Designing a helical minibinder for Q56419

The target is the protein with UniProt accession Q56419, or possibly one domain of it.

Target sequence: MEGRTLEEVQEEVFKRHGVLVPKKELEDLAKALEEAGLLLTEKVEARLKEEEEKLKRERPMRLAGLSYPEGEREARAFLEAFRASYPGEGEEARVLLMPHLEPSRVPEVYGAALAALEKTPPPERIYLVGVAHRPLKEKAAALPVPFQTPFGPALPDLPALQALDALLPFELFNTPLAFREEHSLELPLFFLKGRFPEARVLPLLVARRSPELGEALKVVLRDFPGLLVLAVDLSHVGPRFGDTPLTRTLAEEARRRDLGFLERLAEGEPEAALAFLGANPTRIDGVEVVASLLPLLRERKGKVLAHRLDLEAPTLSAVGAGTLVL

The site combines helices rich in leucine with nearby loops and strands bearing both nonpolar and charged side chains. The binder has 85 residues arranged in three helices.

Starting binder: SPELLELLKELIEYLKLAIAEAKKALKEGDPEKLEEALKELERLAEGLYILSLLAKGDPEALKKLAEEIEKLKEEIEKLKKELEK

Here is the predicted structure of the unmutated complex.
């Protein structure tokens, strides 16, 4: 027996206080854990080790043929179509906020990001900061390996990543498996790599607010200049997110909240943007990223290029997406 | 799998209840047996963390579970520090 059973854990937790958890619930949980009791078997551990070792060498495409084309020629045509969906002009970005929502749902928002990149001198490197959808061992993480794209591998900026790691009070390279299926890096990276094929990348995830990350990045960016990209979505409203069914009034409120947040960021007031959200309760995907990166956002003025609240009629829900240059 | 996602939800609810009991036990003052129980709760929380890395499903549902797991790990660590006083 390679680990303790749930029943053994339960018995030790409750020795002092008897049965404050109903017996039926404990039995159902113990049965479920017995059925999953292979979690810590040699087979599960070997599989985890194998997948981690693969991710220490490269991160393969997971969404090719699903969210974007696999072939390079078709991928370039895809980029052109997305750019064409945004009729406006971009502006040069030192900081770009863009979505990670499925591209076909918000084509003009991604098109606005492409328009901004057209006005942006090719950077030596891109600091790509996404939202962890899996738990991290620390508040933030990086994966210092090539990320595959239809345009070739996006190579890691190892000196900049190592400098960042050295400044943090925790190991930066801490959770390779969390990157395996992380779309908040893969989807923006497709657009970034397509526009800047020679740029190296710092692929970063935030799980929880890390002021240390923002301070460290401010230092690293002085020595390793580059484009900072916040790959975040905005409001999440409706039953798919544990909220009441979306109405026209609630959708208008969500749109105004997203825009109010983005506009305060565009004024160089990231603390005010976060305080504005605290007074207008909604789930915004990128809050932890913005809260971590305050030193990089303060006093940077810019412009909101695009926004859409994408409606999910079958679920009576919606997700906001925007493009902001600073 | 969908079955793994539902198992994770159930384990999280169990862990919440067990932590609430541990908080009551700490206030009521029998710390030695509580220390052993907190070590086992920490093992369970780590197991939940590992399972969540393998789970497939709606990324937003997985993100919510990740947030809950991280909160539970923090609560266990706080209880361990309180017990060490």

All structures and binding effects described here, however plausible, are computed predictions rather than measurements. Each mutant is made from the best design so far, called the parent, and compared with it. The first parent is the starting binder, which has no reliable placement on the target.

1. If you try L17->E + Y49->F + I50->L in the binder, what do you anticipate for binding? A large predicted improvement, and this mutant becomes the parent. The binder now settles into a defined pose, with its F49, in helix 2, against target loop residues P135, L136 and K137. Its E17 and L50 make no lasting contact. A ring without tyrosine's hydroxyl may suit the nonpolar parts of that loop, but the edits come together, so none can take sole credit.

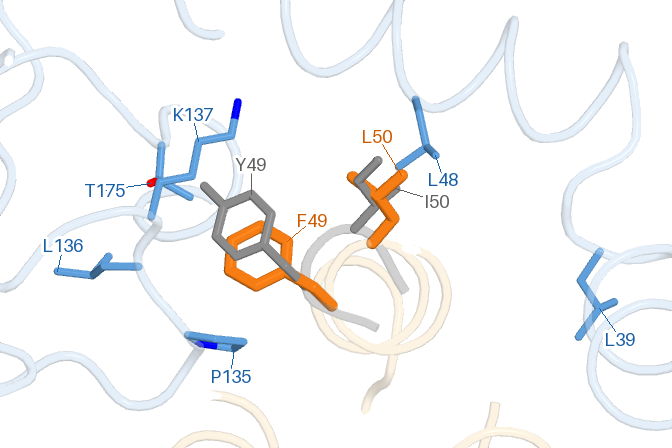
Y49->F + I50->L near target L39, L48, P135, L136, K137 and T175, with old side chains gray, new ones orange and target residues blue. These views use one predicted model apiece and draw its polar contacts as dashes; a bond that most other predictions lack is treated as absent in the text.

2. A colleague thinks L4->A + E10->F + L51->A binds more poorly than the parent. Do you agree? No, predicted binding is comparable, and the parent stays. Binder position 4 loses a glancing contact with target L39, while the new F10 reaches target Q10 and V13. Binder A51 rests against target L40, as the leucine does. The pose shifts, and the contacts gained may offset those lost.

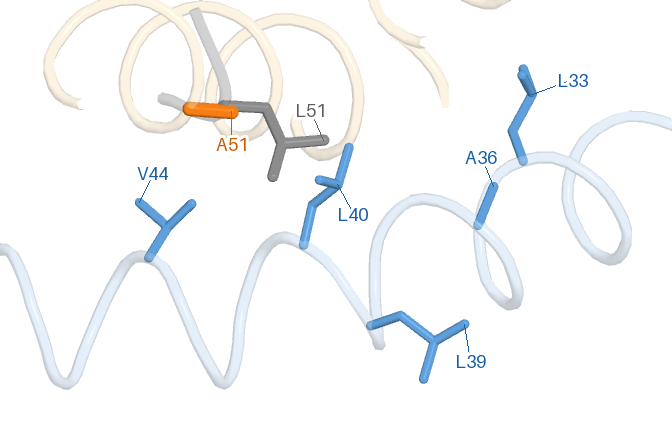
L51->A with target L33, A36, L39, L40 and V44.

3. True or false: K64->Y + E67->R + K73->L and the parent bind about equally? False; the mutant is predicted to bind far worse and is dropped. None of these helix 3 residues touches the target consistently in the parent, yet the mutant has no dependable pose. The contacts do not explain the loss.

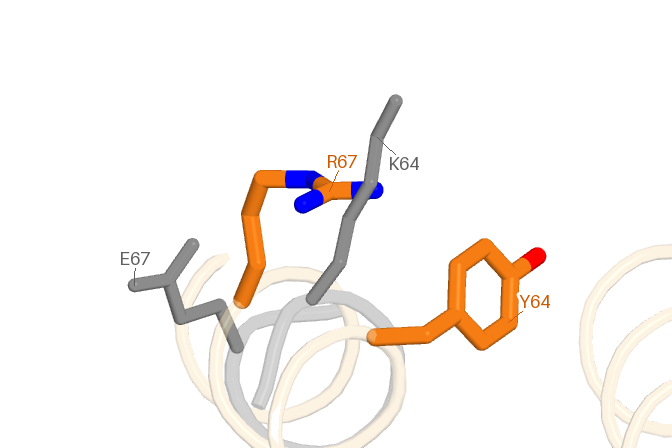
K64->Y + E67->R, with the parent overlaid on the new pose and no target residue near enough to draw.

4. Is E17->L + E67->L likely to strengthen binding? No, it is predicted to be about neutral, so the parent is kept. Neither glutamate has a regular partner, whereas binder L17 meets target V13 and H17, and binder L67 grazes target A207. As the pose shifts, binder Y14 leaves target L29 for L6, V9 and Q10, and binder E70 loses target R208. The new packing seems to be an exchange with no net gain.

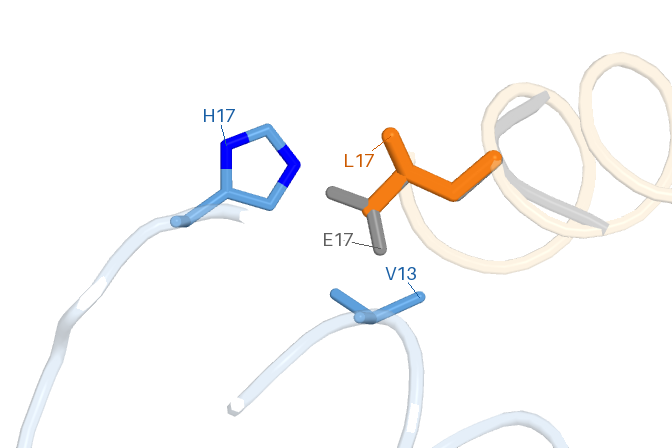
E17->L beside target V13 and H17, with the parent overlaid on the new pose.

5. What would you expect from E17->L + E46->L? A steep decline in predicted binding, and the edits are discarded. Both binder glutamates lack stable contacts, but with leucines in their place the binder cannot be positioned reliably. The missing charges might help favor one orientation. Since mutant 4 tolerates E17->L, suspicion falls on E46->L or the combination.

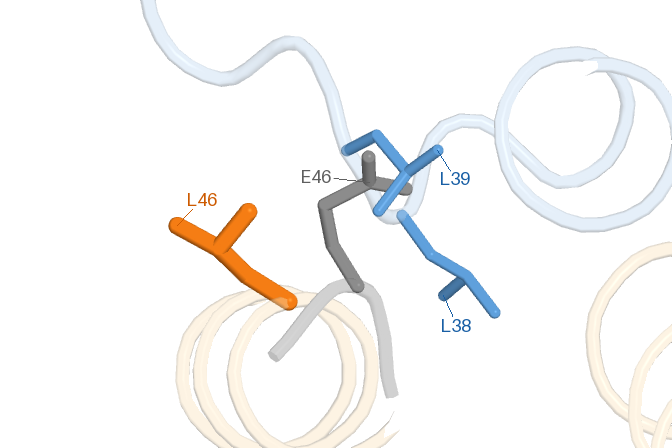
E46->L near target L38 and L39, with the parent overlaid on the new pose.

6. Does L7->F bind more poorly than the parent, as a colleague suggests? No, it is predicted to bind more strongly, and it becomes the parent. In helix 1, binder L7 lies against target A36, whereas F7 meets target L6 and L33 in a shifted pose. Binder L11 gives up its own contact with L33. This lone edit earns the credit, plausibly because the larger ring covers the target's leucines well.

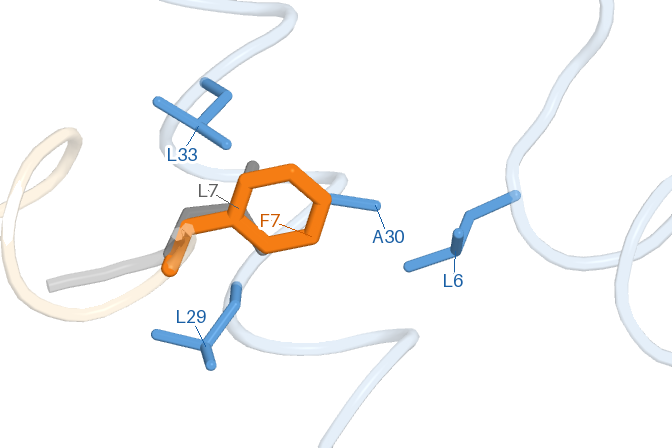
L7->F among target L6, L29, A30 and L33, with the previous binder overlaid on the new pose.

7. F7->L + E17->L + K64->L binds about as well as the parent: true or false? False; predicted binding is far weaker, and the parent stands. The binder loses the ring that meets target L6 and L33, along with a lysine that brushes target R283, and no trustworthy pose remains. Undoing F7 probably contributes, but mutant 1 holds a pose with L7, so the other edits likely matter too.

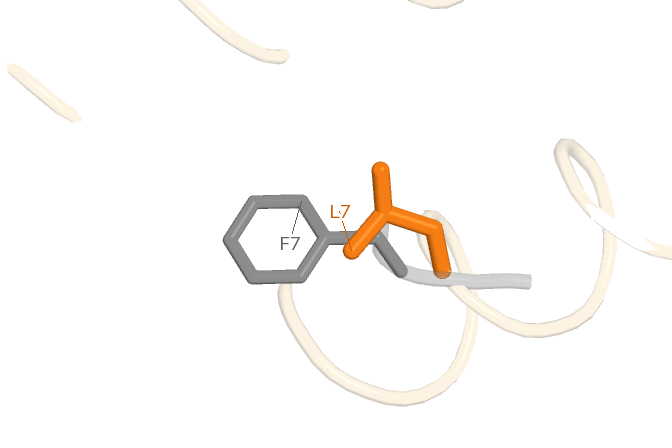
F7->L, with the parent overlaid on the new pose and no target residue within drawing range.

8. Is L4->A + F7->A + L51->A likely to tighten binding? No, it is predicted to weaken it and is not kept. Binder position 7 trades target L6 and L33 for E7 and Q10, binder A4 also meets E7, and position 51 moves from target L40 to L6. Binder L53 loses target T175. Mutant 2 tolerates the alanines at 4 and 51, so losing the large ring is the likeliest cause.

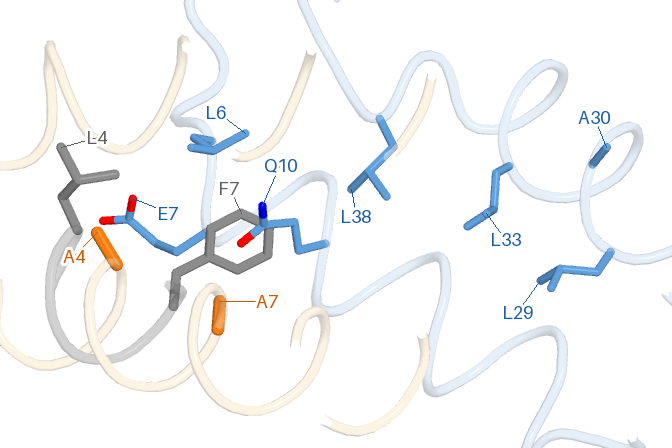
F7->A + L4->A with target L6, E7, Q10, L29, A30, L33 and L38.

9. If you try E10->M + Y14->M, what outcome do you anticipate? A decline in predicted binding, leaving the parent in place. Binder M10 finds target H17, where the glutamate has no steady partner, and position 14 moves from target V13 to L29, A30 and L33. Meanwhile binder L53 loses target T175 and A178. The shift may accommodate the methionines on helix 1 at the expense of helix 2.

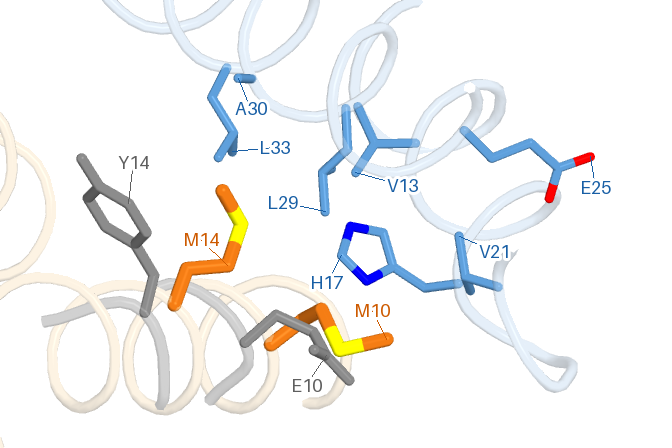
Y14->M + E10->M with target V13, H17, V21, E25, L29, A30 and L33.

10. A colleague expects L4->A to bind more poorly than the parent. Is that so? No, computed binding is comparable, and the parent stays. Binder L4 has no persistent contact, while A4 meets target L38 in a shifted pose. A large side chain seems unnecessary here, which supports F7->A as the main liability in mutant 8.

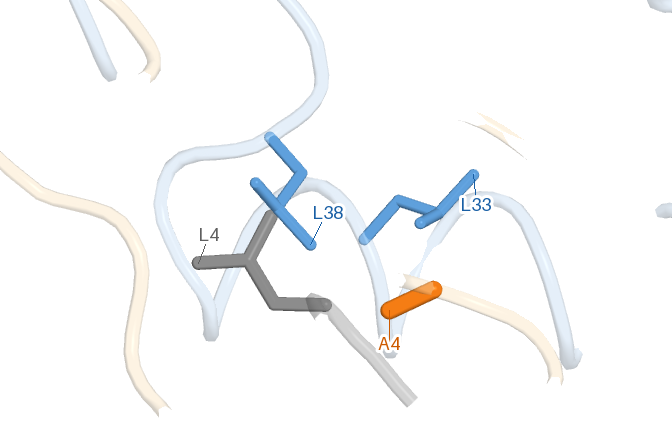
L4->A near target L33 and L38.

11. True or false: F7->L + E17->L + K64->E matches the parent in binding? False; it is predicted to bind far worse and is set aside. As in mutant 7, the binder gives up the ring against target L6 and L33 and has no clear placement. Glutamate at binder position 64 might seem a good partner for target R283, but neither it nor leucine works in this combination.

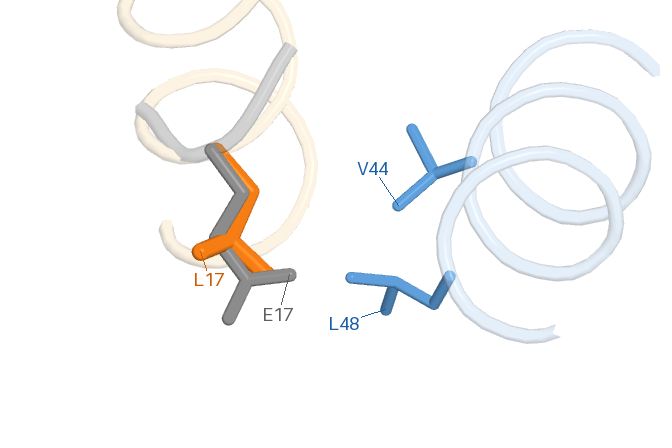
E17->L near target V44 and L48, with the parent overlaid on the new pose.

12. Is E17->R + L50->K likely to strengthen binding? Yes, slightly, according to the prediction, and both edits carry forward. Binder L50 only skims target L40 and L48, whereas K50, in a shifted pose, lies against L48 and forms a salt bridge with target E45. Lysine plausibly suits this mixed patch through its nonpolar stem and charged tip. Binder position 17 has no stable contact either way, though its charge reversal could contribute.

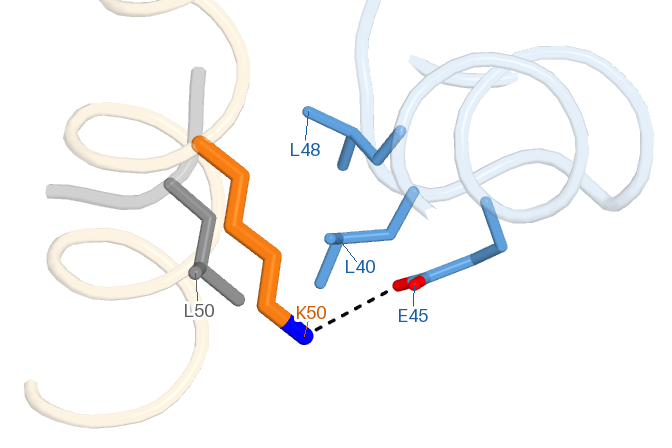
L50->K with target L40, E45 and L48.

13. What do you anticipate from F49->R + K50->A? A large drop in predicted binding, so the parent is retained. The edits remove both the ring against target P135, L136 and K137 and the salt bridge to target E45, leaving no convincing pose. Arginine may be a poor substitute for a nonpolar ring, and alanine cannot pair with a charge, but their effects are not separated.

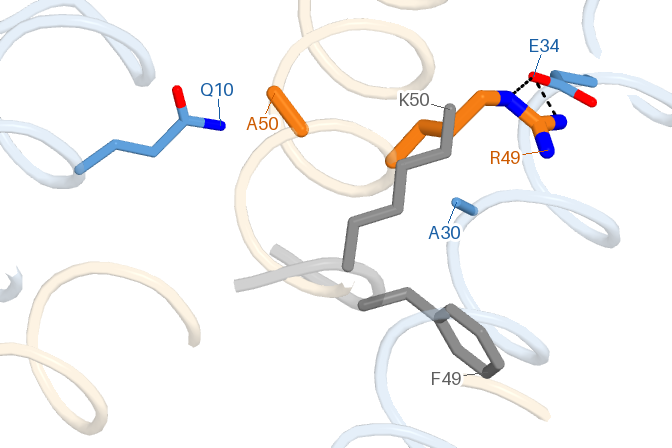
F49->R + K50->A near target Q10, A30 and E34, with the parent overlaid on the new pose.

14. Is E10->L + A22->V + L51->A a poorer binder than the parent, as a colleague believes? No, modelled binding is much the same, and the parent is unchanged. With the pose shifted, binder L10 gains target F14 and binder V22 lightly touches target L26. Position 51 exchanges packing against target L39 for faint contacts with L6 and Q10. Again, extra nonpolar contact on helix 1 brings no evident net benefit.

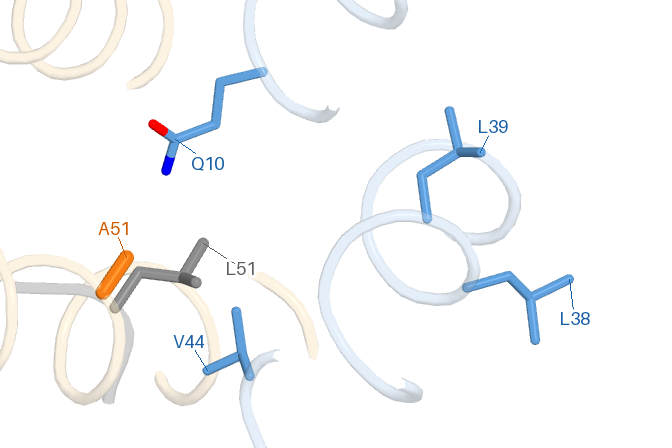
L51->A with target Q10, L38, L39 and V44.

15. R17->Q + E67->R and the parent bind about equally: true or false? False; the mutant is predicted to bind better and becomes the parent. Binder E67's salt bridge with target R283 gives way to hydrogen bonds from R67 to the backbone of target A132 and R134, plus packing against A207. Binder E60 gains a hydrogen bond to target H133, while position 17 still lacks a regular partner. Arginine's reach and hydrogen-bond donors probably suit this loop, although the edit is not isolated. Its presence in mutant 3 suggests that the accompanying edits or the different parent account for that loss.

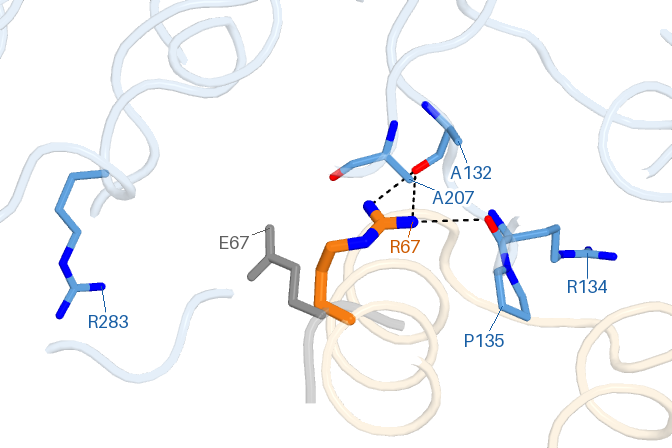
E67->R with target A132, R134, P135, A207 and R283.

16. Is Y14->M likely to improve binding? No, the predicted effect is about neutral, and the tyrosine stays. Binder M14 keeps the contact with target L29 and adds A32, but the pose shifts and binder L54 loses target R47. Either side chain seems able to cover this nonpolar spot. The decline in mutant 9 may therefore reflect E10->M or the earlier parent.

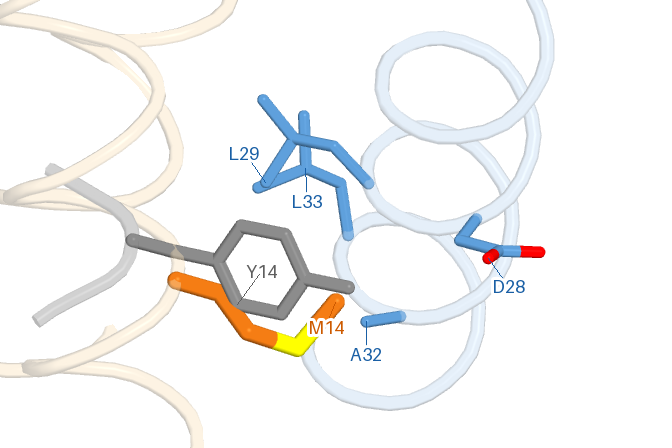
Y14->M with target D28, L29, A32 and L33.

17. If you try F49->Y + P59->L, what should happen to binding? It is predicted to fall sharply, and the mutant is dropped. In the parent, binder F49 lies against target P135, L136, K137 and T175, and binder P59 against target H133 and H183. The mutant has no settled pose. The added hydroxyl may be costly to bury, or replacing proline may disturb the start of helix 3 and its fit against the histidines.

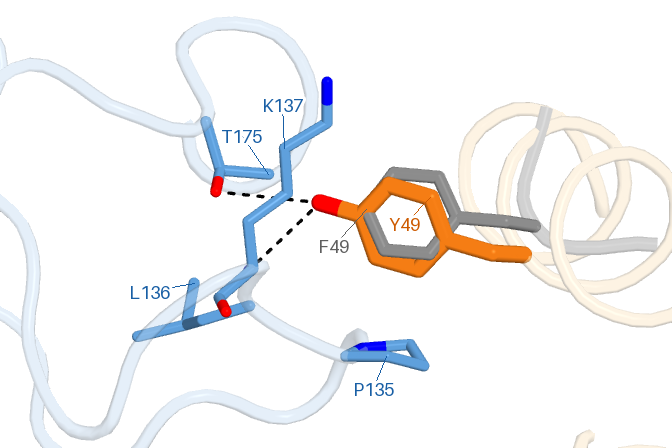
F49->Y with target P135, L136, K137 and T175.

The best design overall is mutant 15, predicted to bind far better than the start and with a confidently modelled interface. Its net edits are L7->F + L17->Q + Y49->F + I50->K + E67->R.

Final binder: SPELLEFLKELIEYLKQAIAEAKKALKEGDPEKLEEALKELERLAEGLFKLSLLAKGDPEALKKLAREIEKLKEEIEKLKKELEK

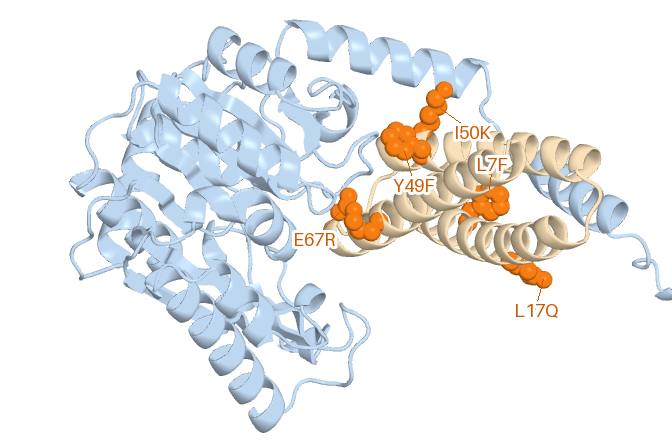
The whole final complex, with the target pale blue, the binder pale orange and side chains that differ from the start as orange spheres.

The predictions favor phenylalanine at binder position 7, the only gain traced to a single edit. Its partners vary with the pose and are target A36 and L38 in the final complex, where binder L11 and Y14 cover target L33 and L29. On helix 2, they favor a nonpolar ring at 49 against the target's P135 loop, and lysine at 50 beside target E45 and L48. On helix 3, they favor arginine at 67 to bond with the target backbone. These last preferences are inferred from combined edits.

Unchanged binder residues also carry the modelled interface. Nonpolar L53 meets target P135, L177 and A178, and P59 meets target H133 and H183. Salt bridges join binder D58 to target R240, binder K63 to target D285, and binder E70 and E74 to target R208.

The predictions discourage shrinking binder F7, putting tyrosine or arginine at 49, and replacing E46, P59 or K64, though each warning rests on combined edits. A polar residue looks safer than leucine at 17, while positions 4 and 51 tolerate alanine and 14 can accept methionine. Added nonpolar contacts do not reliably improve predicted binding, perhaps because a binder that shifts to make them often gives up others.